User: The target is a SmpA/OmlA domain-containing lipoprotein from Gammaproteobacteria.

Target sequence: MRLEQRITDLENRVTALERLLEETNAKDRWKDPILWRRIKREMSSDDIQKLLGKPARIEQQIFTSWYYHPSSKLHSYVWFDEGKVLGWEVPD

Starting nanobody sequence: QVQLVESGGGLVQPGGSLRLSCAASGFTLEDFYNYWVRQAPGKGPEWLSHMNSDDGTTKYTDSVKGRFTISRDNAKNTLYLQMNSLKPDDTAVYYCVAGNPYNPHEIYWGQGTQVTVSS

Predicted structure:
Amino acid sequence: MRLEQRITDLENRVTALERLLEETNAKDRWKDPILWRRIKREMSSDDIQKLLGKPARIEQQIFTSWYYHPSSKLHSYVWFDEGKVLGWEVPD
Amino acid sequence: QVQLVESGGGLVQPGGSLRLSCAASGFTLEDFYNYWVRQAPGKGPEWLSHMNSDDGTTKYTDSVKGRFTISRDNAKNTLYLQMNSLKPDDTAVYYCVAGNPYNPHEIYWGQGTQVTVSS
Repeated sequence: MRLEQRITDLENRVTALERLLEETNAKDRWKDPILWRRIKREMSSDDIQKLLGKPARIEQQIFTSWYYHPSSKLHSYVWFDEGKVLGWEVPD
Repeated sequence: QVQLVESGGGLVQPGGSLRLSCAASGFTLEDFYNYWVRQAPGKGPEWLSHMNSDDGTTKYTDSVKGRFTISRDNAKNTLYLQMNSLKPDDTAVYYCVAGNPYNPHEIYWGQGTQVTVSS
């Protein structure tokens, strides 16, 4: 195997591992109450997904609410108007 | 007691106009996001227009843009929908809705007012 091929293979493997690590870490971010202190009004929903990860449940009524806790609606959620943060309730 | 009461509905000919009113009591409309929603027979609800509480910015769905105007009189705590160039497809029950931007579980609905557009 040529050296150039081995370098490309290693770079692809590093990239794949970095993506897997990011996905794994994203599932637990919402449990860290320190991250919720970085939320501000008018942040985009993309910003919230990068910060806290993917929500467990989305409810779309008058506002769009992202719930992170698997069962509770009393904490660990963010709500939006047209993709911009209006407010949030931190984890217990 | 919190209440939203719609009025001003009725029968109107195509091309006509109506003004709907929504009188609120027990809370201040200006502090809430205010919405007009309609439901035609056999269809799901259609969110027509809203006015946010932050700066009073208004938005409209495409089907009513240019024909309908949302407004509010804060002194009377009353929301309005001016409906011009009415069409038979505008026939529906029209609802006023208010949502608290600081508590997404606090949502109030009126009982609705019927609008019928027919020759």

Expert: All structures and binding effects here are predicted rather than measured, and they may be mistaken.

User: Numbering each chain sequentially, what does Y102G+H105F do to the nanobody?

Expert: In the binder's CDR3, Tyr102 hydrogen-bonds to target Arg41, while His105 hydrogen-bonds to target Tyr67 and rests against Tyr77. The mutant is predicted to bind far more weakly, with no reliable binding position. Neither new side chain can form a hydrogen bond, which may explain the loss, though their effects cannot be separated.

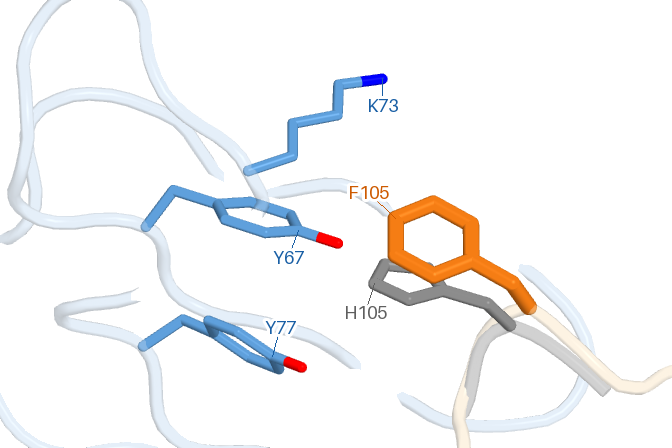
H105F overlaid on the parent's pose, with the old side chain gray, the new one orange, and target Tyr67, Lys73 and Tyr77 blue. The close-ups each come from a single predicted structure, whose polar contacts are dashed; only those that persist from model to model count as bonds in the text.

User: What about N100V?

Expert: Asn100, also in CDR3, only grazes target Phe63. Predicted affinity is far lower, and the complex cannot be modelled with confidence. So faint a contact does not explain this; perhaps the asparagine helps shape the loop.

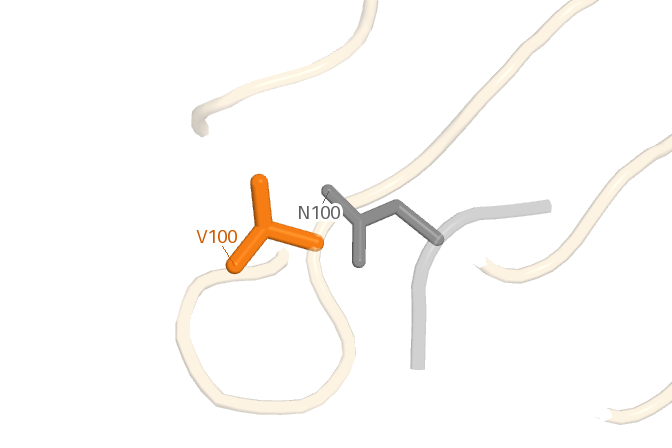
N100V, with no target residue near enough to be drawn.

User: And H50D?

Expert: His50 in CDR2 lies just within reach of target Asp81 and Glu82. This mutant is a much poorer predicted binder. It has no dependable pose, plausibly because the aspartate is repelled by those two carboxylates.

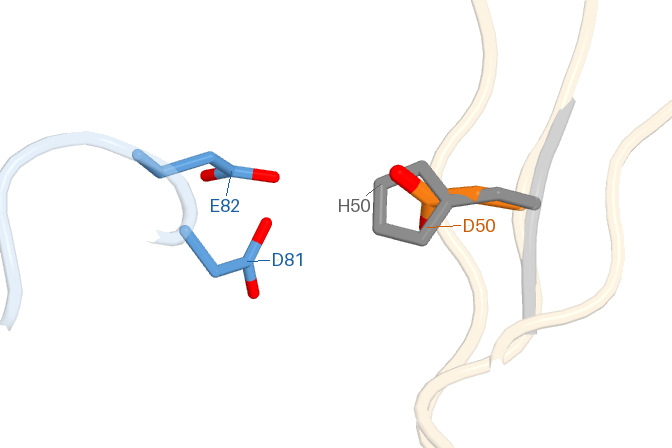
H50D overlaid on the parent's pose, beside target Asp81 and Glu82.

User: How does D54F+N103D fare?

Expert: Asp54 in CDR2 forms a salt bridge with target Arg41 but also sits near the like charge of Glu42. Asn103 in CDR3 brushes target Trp79. The mutant is predicted to bind more tightly and becomes the parent sequence. Binder Phe54 lies against target Arg41 and Leu86, while binder Asp103 remains marginal. Nonpolar contact and relief from repulsion may outweigh the lost salt bridge, but either substitution could be responsible.

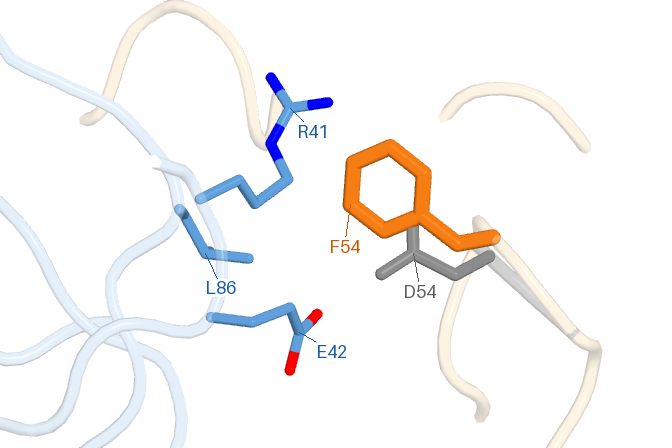
D54F with target Arg41, Glu42 and Leu86.

User: What happens with I107V?

Expert: Ile107 in CDR3 leans on target Ile62. Predicted affinity is essentially unchanged, so the parent sequence keeps isoleucine. Valine reaches the same target residue, suggesting that the extra carbon adds little here.

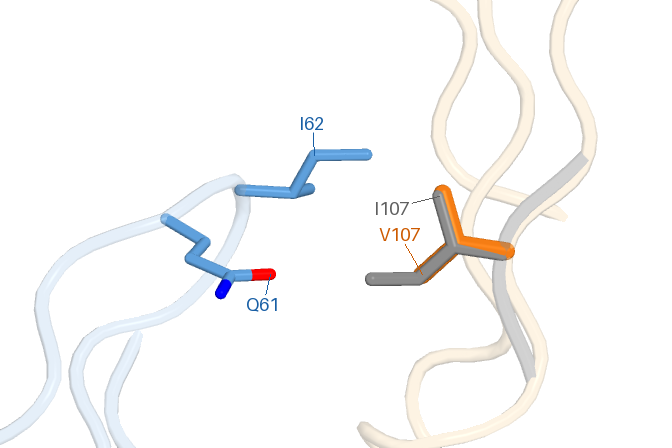
I107V with target Gln61 and Ile62.

User: What does H50K do?

Expert: Binder His50 makes only glancing contact with target Asp81 and Glu82. With lysine, predicted affinity is higher, and the substitution joins the parent sequence. Lys50 forms salt bridges to both acidic residues. Together with the aspartate result, this suggests that the patch favors a positive charge on a side chain long enough to reach it.

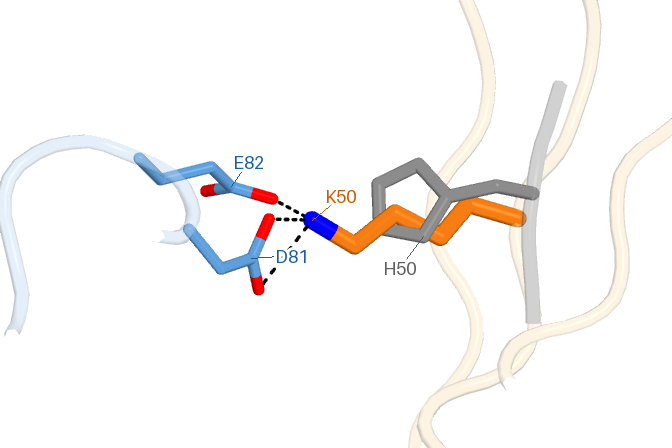
H50K with target Asp81 and Glu82.

User: And Y35L?

Expert: Tyr35 in CDR1 sits against target Ile62. The mutant is a better predicted binder, so Leu35 is carried forward alongside Lys50, Phe54 and Asp103. Leucine touches the same target residue, so the contacts alone do not explain the gain. A smaller aliphatic side chain may fit the branched isoleucine more comfortably than a phenol ring does.

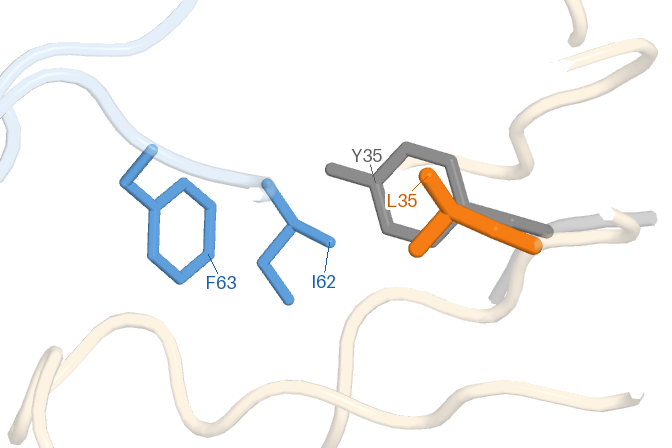
Y35L with target Ile62 and Phe63.

User: What is the effect of N100G+Y102F?

Expert: In the current parent sequence, Asn100 skims target Phe63, and Tyr102 now only brushes target Arg41 and Trp79. The mutant is predicted to bind much more weakly. Both new residues keep those light contacts, leaving the drop unexplained at the interface. Glycine may loosen CDR3, or the tyrosine hydroxyl may matter more than its contacts suggest.

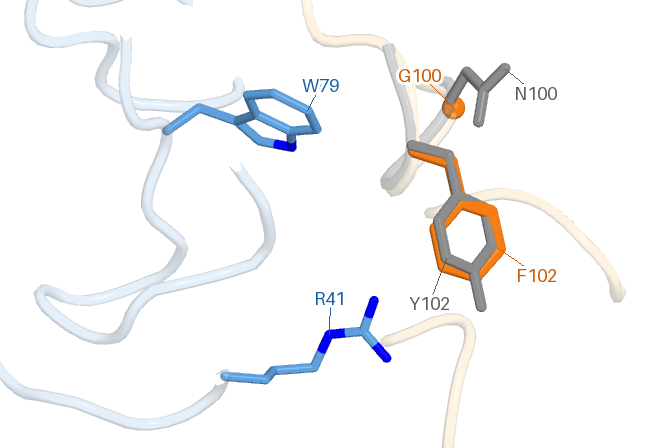
N100G+Y102F with target Arg41 and Trp79.

User: How about N100V+Y102L?

Expert: This replaces the same two binder residues, with their slight contacts to target Phe63, Arg41 and Trp79. Predicted affinity is far lower, and no trustworthy pose emerges. N100V alone has a similar effect in the starting sequence, so the leucine need not be the cause.

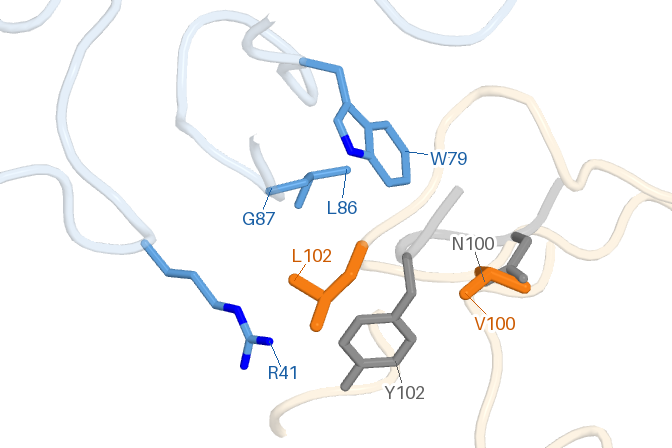
N100V+Y102L with target Arg41, Trp79, Leu86 and Gly87.

User: What about Y33M+Y102M?

Expert: Tyr33 in CDR1 rests on target Phe63 and Asp81 and hydrogen-bonds to the latter, while binder Tyr102 grazes target Arg41 and Trp79. The result is a far poorer predicted binder. Met33 keeps both target neighbors but lacks the hydrogen bond, Met102 settles against target Arg41, and binder Ile107 loses target Gln61. Losing the ring and hydroxyl at position 33 is a plausible cause, although the change at 102 may contribute.

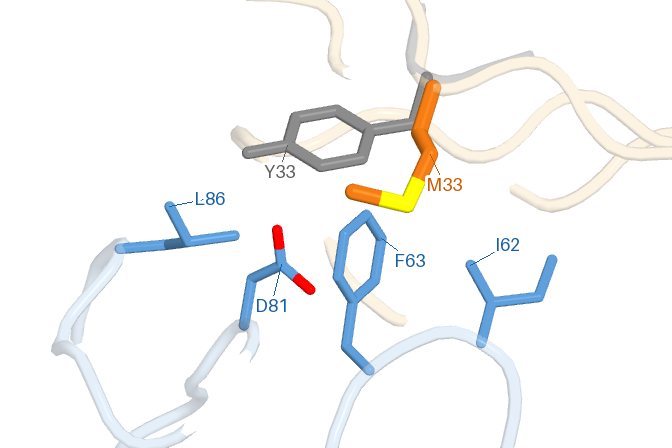
Y33M with target Ile62, Phe63, Asp81 and Leu86.

User: What does L35Y+F54D give?

Expert: It restores two starting residues, at sites where binder Leu35 touches target Ile62 and binder Phe54 touches target Arg41. Predicted affinity is lower. Tyr35 still meets Ile62 and Asp54 regains its salt bridge, but binder Tyr33 loses its hydrogen bond to target Asp81, and binder Ile107 loses target Gln61. This agrees with the earlier preference for Leu35, without showing what Phe54 contributes alone.

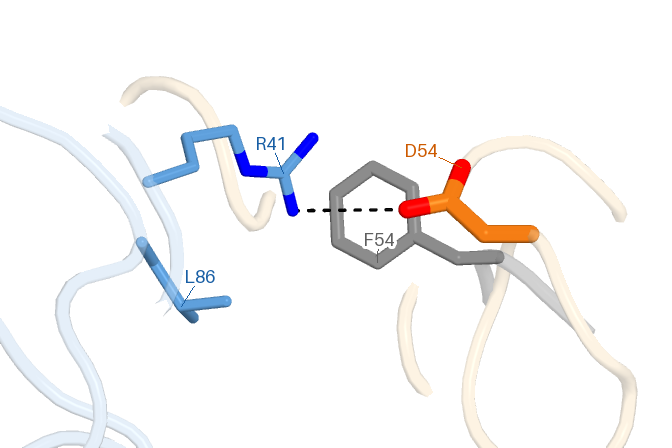
F54D with target Arg41 and Leu86.

User: And N100S+I107L?

Expert: Binder Asn100 lies at the edge of target Phe63, and binder Ile107 contacts target Gln61 and Ile62. This mutant is predicted to bind more weakly. Ser100 keeps the faint contact, while Leu107 holds only Ile62. Leucine's different branching or an altered loop could account for it. The loss is milder than in the preceding mutants at 100, perhaps because small, polar serine partly stands in for asparagine.

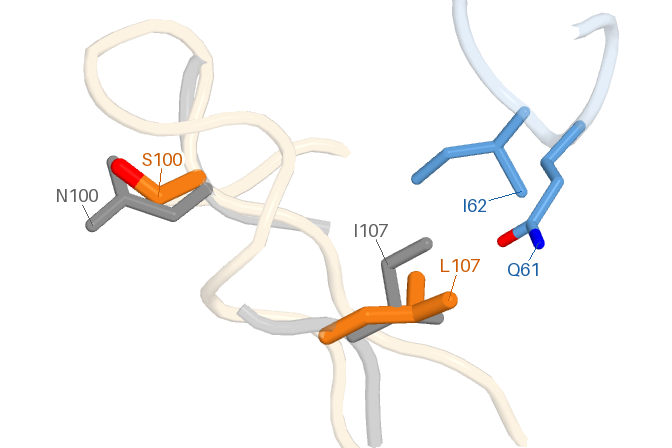
N100S+I107L with target Gln61 and Ile62.

User: How does D103Y compare?

Expert: Asp103 in CDR3 has only a slight contact with target Trp79. Tyrosine makes the nanobody a poorer predicted binder. Its ring gains no real hold on Trp79; elsewhere, binder Phe54 picks up target Leu86 and binder Ile107 loses target Gln61. These shifts offer no clear explanation, though a small polar residue may suit the loop better.

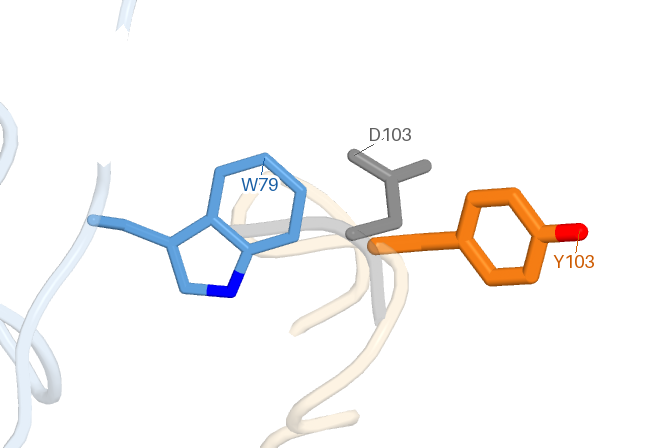
D103Y with target Trp79.

User: What happens with P104V?

Expert: Pro104 in CDR3 nestles against target Tyr77 and Trp79. Predicted affinity is lower with valine. The new residue keeps both contacts and adds target Phe63, while binder Ile107 loses target Gln61. Proline restricts the backbone and sits well against aromatic rings, which may be worth more than an added contact.

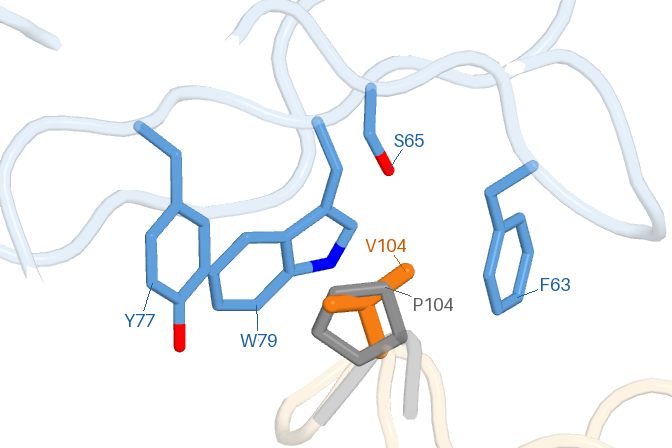
P104V with target Phe63, Ser65, Tyr77 and Trp79.

User: What about N100K?

Expert: Binder Asn100 scarcely reaches target Phe63. The lysine mutant is predicted to bind far more weakly and cannot be placed reliably on the target. Since valine and lysine each do this alone despite their different chemistry, asparagine probably has a structural role in CDR3.

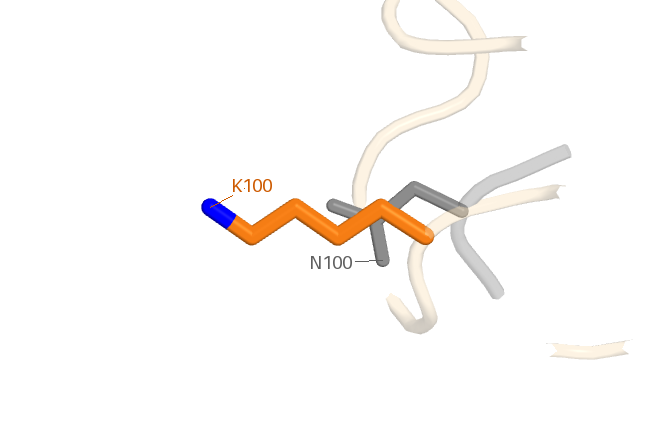
N100K, with no target residue within drawing range.

User: What does K50H+H105F do?

Expert: Binder Lys50 forms salt bridges with target Asp81 and Glu82. Binder His105 hydrogen-bonds to target Tyr67 and lies against Lys73 and Tyr77. The mutant is a much poorer predicted binder, with no convincing pose. Giving up the lysine is expected to cost something, but earlier sequences dock with His50, so losing the polar ring of His105 probably adds to the damage.

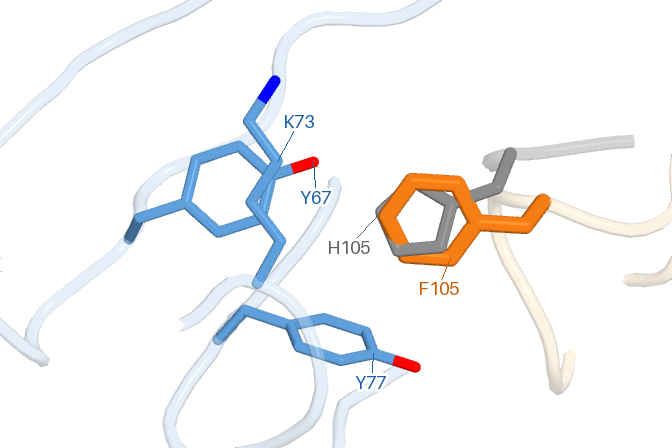
H105F with target Tyr67, Lys73 and Tyr77.

User: And N100Q+P101L?

Expert: In CDR3, Asn100 lightly touches target Phe63, and the backbone of Pro101 hydrogen-bonds to target Trp79. Predicted affinity is far lower, and the binding position is uncertain. Lengthening the amide side chain or removing proline's constraint could distort the turn that presents this backbone to the target.

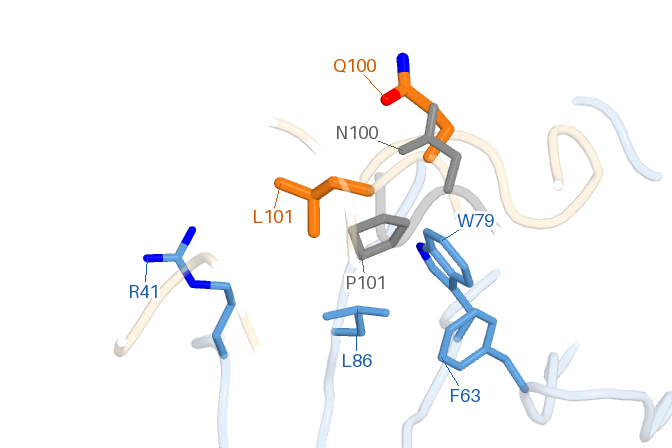
N100Q+P101L with target Arg41, Phe63, Trp79 and Leu86.

User: Which sequence is best overall, and what does this target want from a binder?

Expert: The best carries Y35L+H50K+D54F+N103D. It is predicted to bind far more tightly than the starting nanobody, and its interface is modelled with confidence.

Final sequence: QVQLVESGGGLVQPGGSLRLSCAASGFTLEDFYNLWVRQAPGKGPEWLSKMNSFDGTTKYTDSVKGRFTISRDNAKNTLYLQMNSLKPDDTAVYYCVAGNPYDPHEIYWGQGTQVTVSS

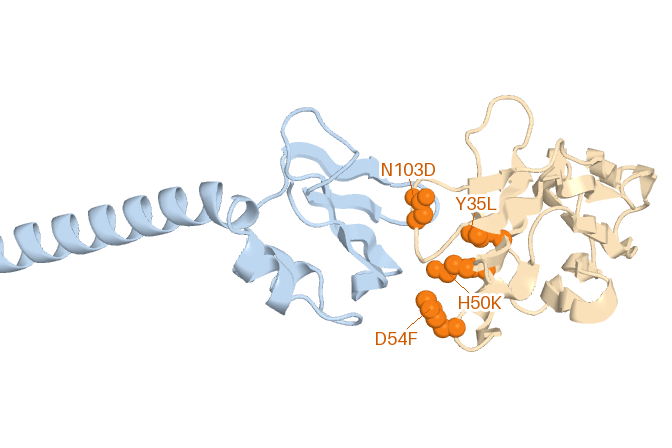
The whole final complex, with the target pale blue, the binder pale orange and the side chains that differ from the start as orange spheres.

The predictions favor positive charge facing the target's acidic pair: binder Lys50 bridges Asp81 and Glu82, and binder Lys59 also pairs with Glu82. Around target Ile62 they favor aliphatic side chains, supplied by binder Leu35, Val97 and Ile107, with valine about as good at 107. Binder Tyr33 offers a ring to target Phe63 and a hydrogen bond to target Asp81. Binder Phe54, against target Arg41, and binder Asp103 are favored as a pair.

At the target's aromatic strand residues, the predictions favor keeping CDR3 much as it is. Pro101 presents its backbone to target Trp79, Pro104 lies against target Tyr77 and Trp79, and His105 hydrogen-bonds to target Tyr67. Binder Asn100 and Tyr102 are also best kept despite their faint contacts, although the evidence for Tyr33, Pro101, Tyr102 and His105 comes only from double mutants.

The predictions argue against a negative charge at binder position 50, tyrosine at 35 or 103, and exchanging the likely loop-shaping residues of CDR3, even when the replacement touches more of the target.